# Designing a nanobody against an SCP2 domain-containing protein

The target is an SCP2 domain-containing protein from an Actinomycetes bacterium.

Target sequence: MKLLSDEWLAFVSEQAAALPRSEGASLVMQHVVSGSPSGKVQCWVELRDGELVDLAVGKRADATCTITWTYEDALAALRGADLDVAFMRGRLKLDGDYRSFMYDLRPVFASPEGQALLAAVRSVTED

Starting nanobody, numbered sequentially along the chain: QVQLQESGGGLVQAGGSLRLSCAASGNIDALDFAGWYRQAPGKEREFVAAILFTGRTDYADSVKGRFTISRDNAKNTVYLQMNSLKPEDTAVYYCASLLFDYWGQGTQVTVSS

In silico complex, binder last:
Amino acid sequence: MKLLSDEWLAFVSEQAAALPRSEGASLVMQHVVSGSPSGKVQCWVELRDGELVDLAVGKRADATCTITWTYEDALAALRGADLDVAFMRGRLKLDGDYRSFMYDLRPVFASPEGQALLAAVRSVTED
Amino acid sequence: QVQLQESGGGLVQAGGSLRLSCAASGNIDALDFAGWYRQAPGKEREFVAAILFTGRTDYADSVKGRFTISRDNAKNTVYLQMNSLKPEDTAVYYCASLLFDYWGQGTQVTVSS
């Protein structure tokens, strides 16, 4: 599956059903991704206390955090690149509620269920 | 509205030390993600060091082991301790709030041989 394709997003949504509740990990994040095979791609993800509420391609007017990065940098992050280093080096830009993205989500993705989600998505994502 | 004020620059001999300070006013979260950059004459601005609010740090390879970034939350101030200075460290050093893309005016560091 290509990163951020419709089938890829559907797979992520299915895998996210196993995520545990994580109090305080609530946000609507807007991803703006440049340099994909299809050019610029936008998608959004809504989480409530670590659980997936919804996600889709497009813009979400009430997004609480916007994450702007390249397709290559998003792929690298999925494959284990350090997000803290990427942010400190300017490889991704954050606007709005950056603390929810950078810190409130950390327990979610550090959990065994979060790691299983990342591994499953990584295994089906094309280079 | 974030205001960043650098201080501590100057002239120092090779092998010497300087400590740069960056004080923020306005937004108390401005230095949650702080960084130091430098620009030598005729060169592009380059990354030197950064610190996250968790205390995690990162450094350019050229300064690793010689420079230390730190933060004093009570003073809303970030520091860059520069040891074992070399002539190639000569530059204008800029403090930045990495989240808001706010920059200080810069402070000159000149390292004589």
């Amino acid at each position: 599956m290509k990163l951020l394709s419709d089938e890829w997003l559907a797979f992520v949504s299915e895998q996210a059903a196993a995520l545990p509740r994580s109090e305080g990990a609530s946000l609507v994040m807007q991803h703006v991704v440049s340099g994909s095979p299809s050019g610029k791609v936008q998608c959004w993800v809504e989480l409530r206390d670590g659980e997936l509420v919804d996600l889709a391609v497009g813009k979400r007017a009430d997004a609480t955090c916007t994450i702007t990065w390249t397709y290559e940098d998003a792929l690298a992050a999925l494959r284990g690149a350090d997000l803290d280093v990427a942010f400190m080096r300017g490889r991704l830009k954050l606007d709005g509620d950056y603390r929810s993205f950078m810190y409130d989500l950390r327990p979610v993705f550090a959990s065994p269920e979060g790691q299983a989600l990342l591994a499953a998505v990584r295994s089906v994502t094309e280079d | 509205q974030v205001q960043l004020q650098e201080s501590g620059g100057g002239l120092v001999q090779a092998g010497g030390s300087l400590r740069l300070s960056c004080a923020a006013s306005g937004n108390i979260d401005a230095l949650d993600f702080a960084g130091w950059y430098r620009q030598a004459p005729g060169k592009e601005r380059e990354f030197v060091a950064a610190i996250l609010f968790t205390g995690r740090t990162d450094y350019a390879d050229s300064v690793k082991g010689r420079f230390t970034i730190s933060r004093d939350n009570a003073k809303n101030t970030v520091y860059l301790q520069m040891n074992s200075l070399k002539p190639e460290d000569t530059a204008v050093y800029y403090c930045a709030s990495l989240l808001f893309d706010y920059w200080g005016q810069g402070t000159q560091v000149t390292v004589s041989s």

The structures and the effects of each swap are inferred by computation, not measured.

1. L98I on the target: a probable wash. In the binder's CDR3 loop, L98 only grazes target F87 and M88, and isoleucine grazes M88 alone. With so little contact at stake, exchanging similar hydrophobic side chains seems to matter little. The starting design remains the parent sequence, the best so far.

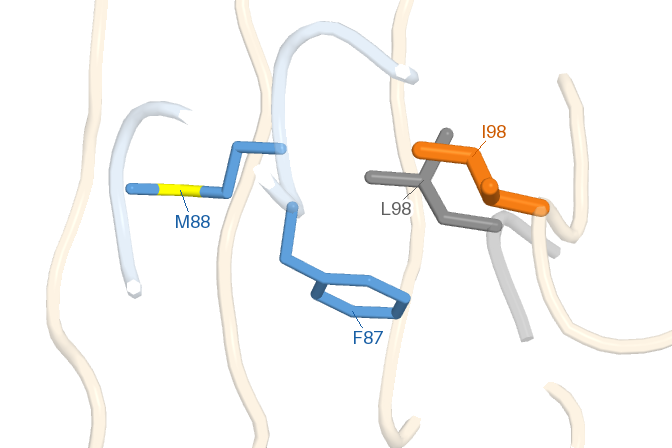
L98I beside target F87 and M88, with the old side chain gray, the new one orange and target residues blue. Only one of the repeated predictions is pictured each time, with dashes for its possible hydrogen bonds; the text counts only contacts that most of the models share.

2. What D29E is predicted to do to binding is leave it about as is. The CDR1 aspartate brushes target R99, while the longer glutamate brushes target Y98. The charge is conserved and neither side chain engages firmly, which may explain the indifference. The swap is dropped.

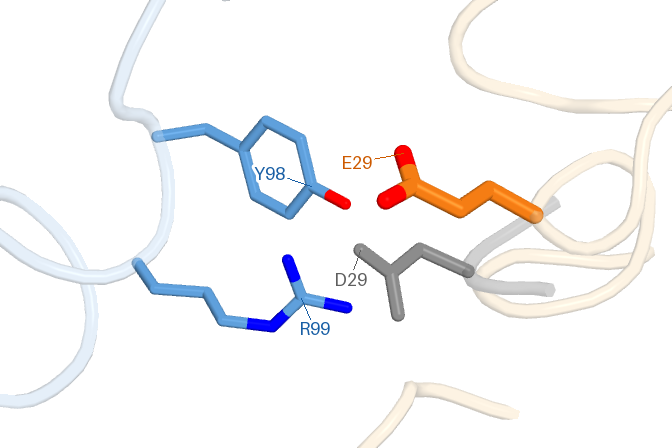
D29E near target Y98 and R99.

3. If the binder undergoes D29S, D32S and L99G, its complex is expected to form less readily. In CDR1, S29 makes no lasting contact, and S32 loses the hydrogen bond to target Y98 and salt bridge to target R99. In CDR3, glycine gives up leucine's packing against target L94 and Y98. The binder shifts, and any of these losses could contribute. The parent sequence stands.

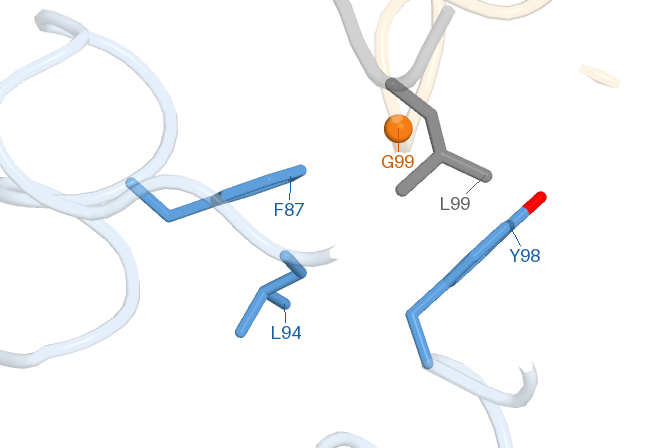
L99G with target F87, L94 and Y98.

4. The model says F33I, L52P and L98F greatly weaken the interface. In the parent sequence, F33 in CDR1 rests against target F87, Y98 and Y103, and L52 in CDR2 against target D84, F87 and M88. The variant cannot be placed reliably, so its contacts are unknown. A lost ring, a proline-constrained backbone or added CDR3 bulk could each be responsible. None is kept.

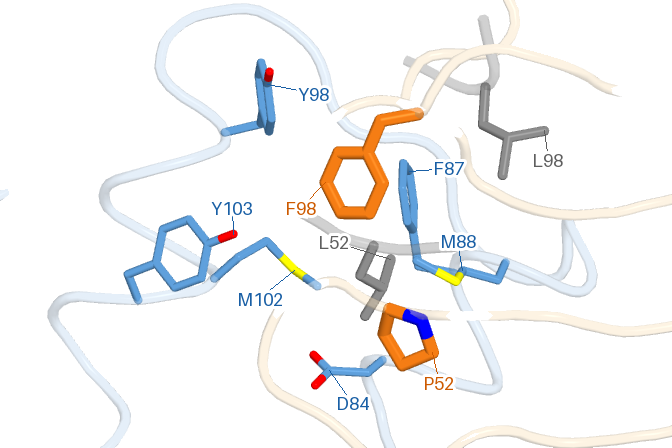
L52P and L98F with target D84, F87, M88, Y98, M102 and Y103.

5. Once F33N, F53W and D58Y are introduced, the binder is predicted to bind far more loosely. The swaps remove the F33 ring, enlarge a lightly engaged CDR2 residue, and take away the charge that pairs binder D58, also in CDR2, with target R89. Without a dependable structure the cause stays open, and the parent sequence is retained.

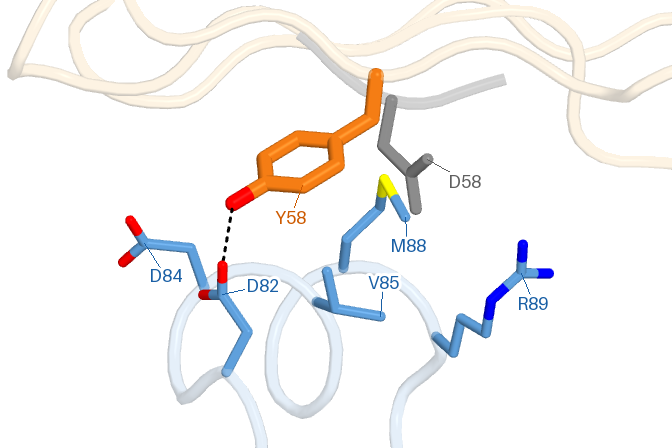
D58Y with target D82, D84, V85, M88 and R89.

6. D32M, F53Y and L99R on the target: probably little change. Methionine forfeits the polar bonds to target Y98 and R99, while Y53 settles against target Y103 and R106, and the new arginine still leans on target Y98. Gains may offset losses as the binder shifts. The swaps are not carried forward.

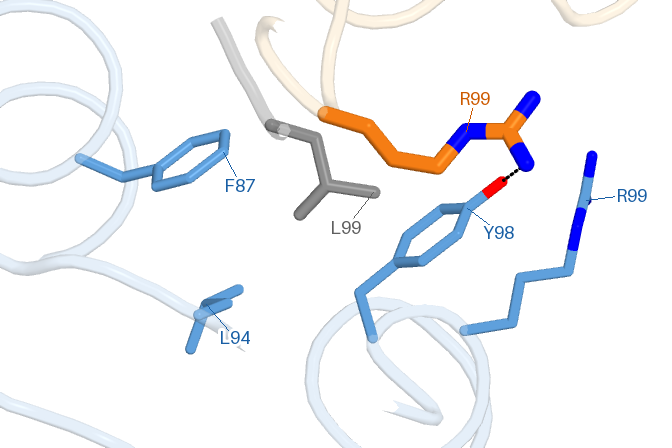
L99R with target F87, L94, Y98 and R99.

7. What A50L, L52E and Y59F do to modelled binding is weaken it. Among these CDR2 swaps, L50 reaches target V85 as well as M88, and F59 keeps the backbone hydrogen bond to target R89. E52 loses packing against target F87 and M88 and brings a negative charge near target D84. Repulsion is a plausible cause, though not isolated here. The parent sequence stays.

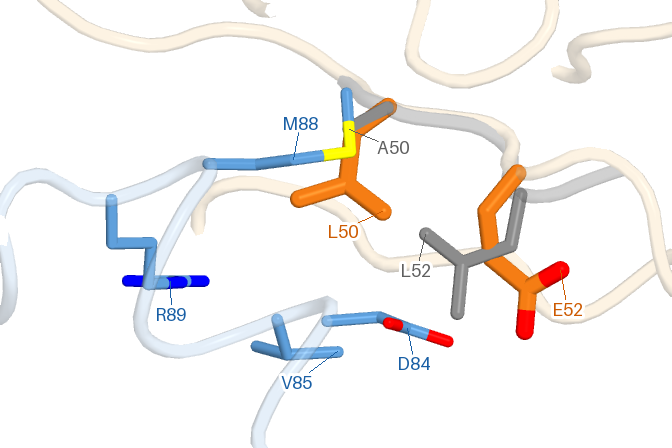
L52E and A50L with target D84, V85, M88 and R89, the old binder overlaid on the new pose.

8. If the binder undergoes R56S, its complex is predicted to form more readily. In CDR2, R56 makes salt bridges with target D82 and D84, whereas serine holds no consistent contact. The binder resettles: F33 gains target M88 and M102, and D32 trades target Y98 and R99 for a hydrogen bond to target Y103. Removing the long arginine may permit a better overall fit, even at the price of salt bridges. This variant becomes the parent sequence.

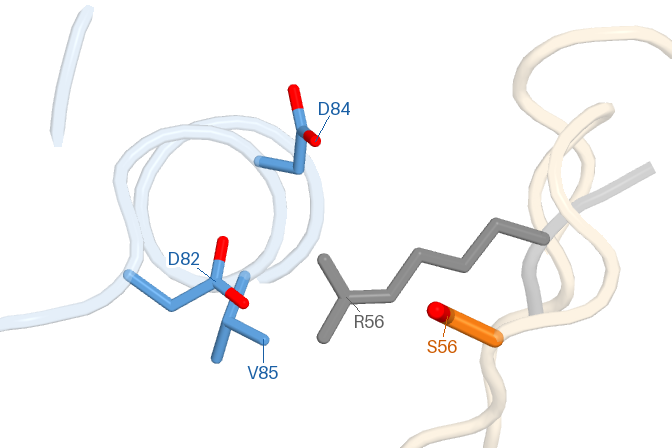
R56S with target D82, D84 and V85.

9. The model says L99F leaves the interface about as strong. Binder L99 now lies against target F87, Y98, M102 and Y103, and phenylalanine keeps only the first two. As the binder moves, D32 recovers its bonds to target Y98 and R99, perhaps compensating. Leucine is retained.

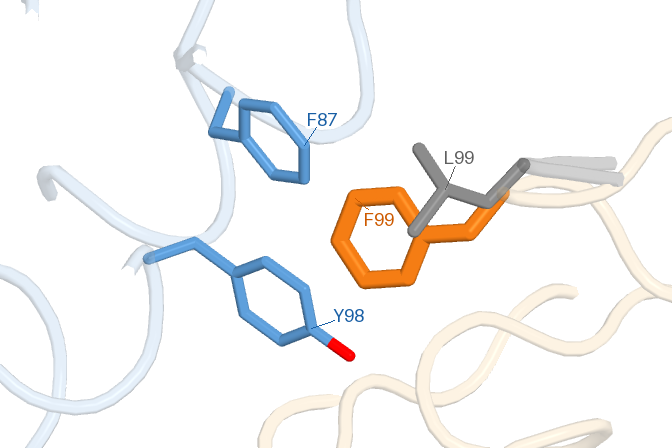
L99F with target F87 and Y98, the old binder overlaid on the new pose.

10. Once L52V, D58W and L99S are made, the binder is expected to hold the target much more loosely. Both leucines, which meet the target's hydrophobic surface, become smaller, and a bulky ring replaces the acid paired with target R89. No reliable placement emerges, so lost packing and lost charge are only candidate explanations. The swaps are discarded.

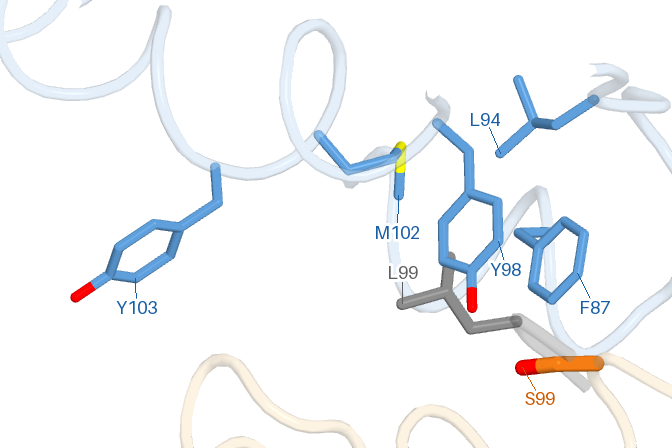
L99S with target F87, L94, Y98, M102 and Y103.

11. F53Y on the target: probable impairment. Binder F53 sits against target Y103 and R106. Tyrosine adds a hydrogen bond to R106 but leaves Y103, while binder L52 loses target M88 and binder L99 loses target F87. The new bond apparently does not repay the lost packing, and phenylalanine stays.

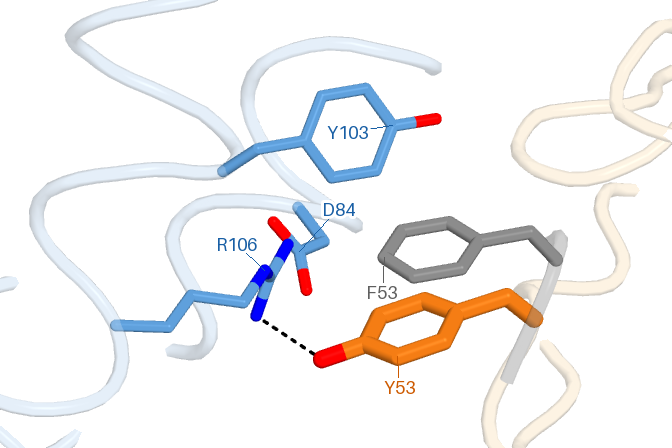
F53Y with target D84, Y103 and R106.

12. What F33N, D58Y and F100Y do to computed binding is weaken it sharply. N33 keeps target F87 and hydrogen-bonds to target Y98, but loses target M88, M102 and Y103. Y58 gains a hydrogen bond to target D84 and forfeits the salt bridge to target R89. In CDR3, Y100 loses touch with target Y98. Each aromatic replacement of D58 so far accompanies a large decline, though never alone. The parent sequence is unchanged.

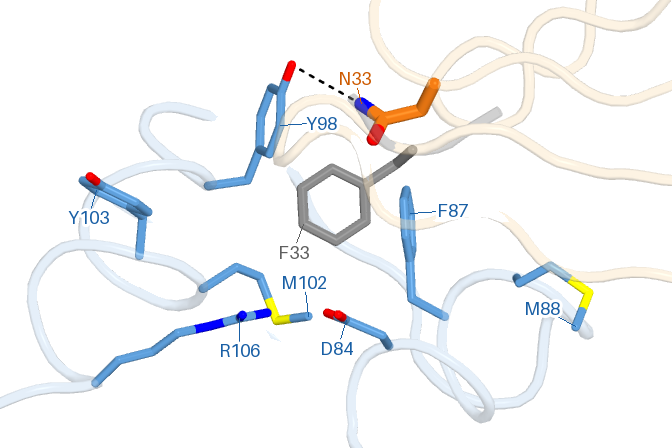
F33N with target D84, F87, M88, Y98, M102, Y103 and R106.

13. If the binder undergoes D32G, its complex is predicted to form far less readily. D32 touches and hydrogen-bonds to target Y103, and the glycine variant has no trustworthy placement. Since methionine is tolerated alongside other swaps in step 6, the trouble may be a missing side chain or a floppier loop more than a missing charge. D32 is kept.

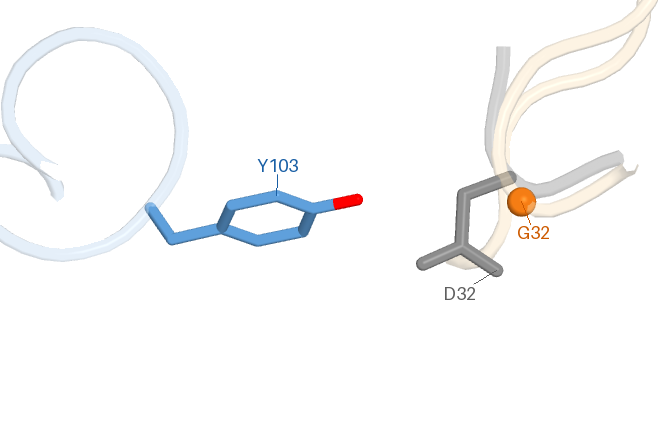
D32G with target Y103, the variant overlaid on the earlier design's pose.

14. The model says I28P, F33D and L52I strengthen the interface. Binder position 28, in CDR1, makes no stable contact before or after. D33 covers less of the target than phenylalanine, but rests against target F87 and Y98 and hydrogen-bonds to the latter. I52 keeps target D84 and M88 and adds F87. The binder shifts, D32 regains its salt bridge to target R99, and F53 gains target Y98 and R99. No single swap can take the credit, and all three enter the parent sequence.

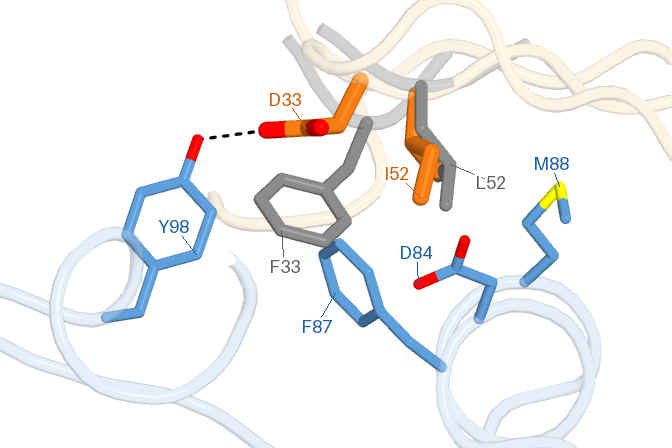
F33D and L52I with target D84, F87, M88 and Y98, the old binder overlaid on the new pose.

15. Once A50S is introduced, the binder is predicted to bind far more loosely. The methyl group of A50 lies against target M88. The variant's position is uncertain, but a hydroxyl buried against that nonpolar side chain could be costly. Alanine remains.

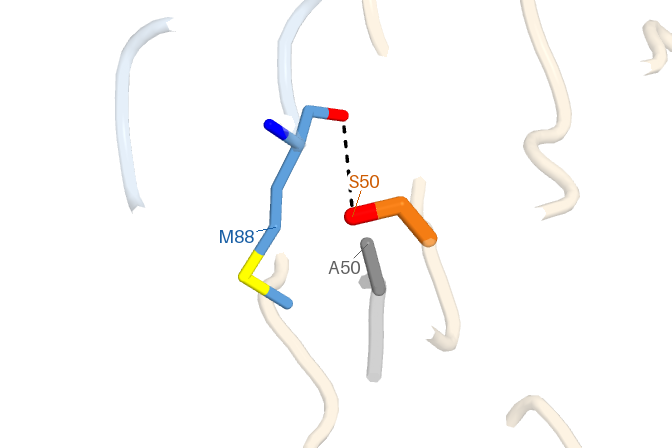
A50S with target M88.

16. L98I on the target: probable improvement. Binder L98 now presses against target F87 and M88, and isoleucine keeps only F87, so the contacts do not explain the gain. The same swap is neutral in step 1, which suggests that its effect depends on the surrounding sequence. It is carried forward.

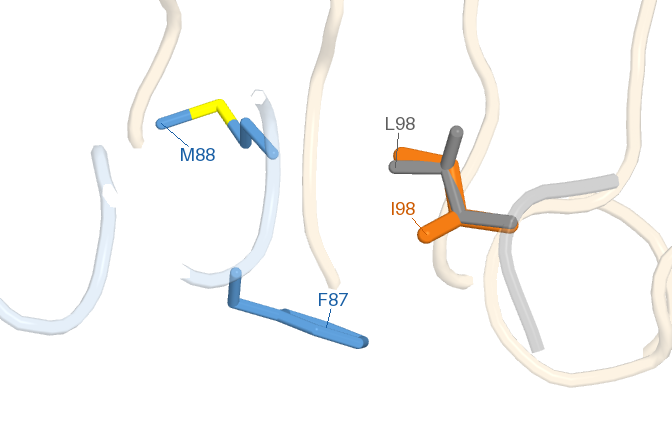
L98I with target F87 and M88.

The best design combines I28P, F33D, L52I, R56S and L98I. It is predicted to be far better than the start, with a confidently modelled interface.

Final sequence: QVQLQESGGGLVQAGGSLRLSCAASGNPDALDDAGWYRQAPGKEREFVAAIIFTGSTDYADSVKGRFTISRDNAKNTVYLQMNSLKPEDTAVYYCASILFDYWGQGTQVTVSS

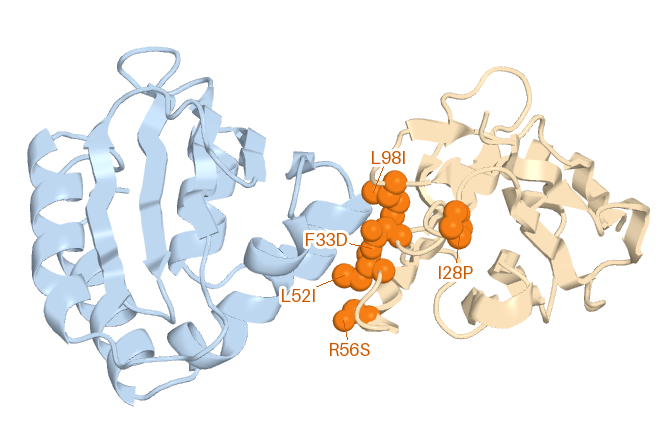
The final complex, with the target pale blue, the binder pale orange and side chains that differ from the start as orange spheres.

The predictions favor a binder that covers the target's hydrophobic surface with closely fitting nonpolar side chains. Binder A50 meets target M88, I52 meets F87 and M88, I98 meets F87, and L99 meets L94 and Y98. The ring of binder F53 spans target Y98, R99, M102 and Y103.

Around this patch, they favor acids facing the target's arginines, with binder D32 at R99 and binder D58 at R89. Binder F47 and the Y59 backbone also hold target R89. Small polar residues complete the interface, with binder D33 hydrogen-bonding to target Y98 and binder S56 to target D84.

Single swaps argue against glycine at binder position 32, serine at 50, tyrosine at 53 and arginine at 56, at least in the sequences tested. Combined swaps argue less firmly against aromatics at 58, proline or glutamate at 52, asparagine or isoleucine at 33, and very small residues at 99.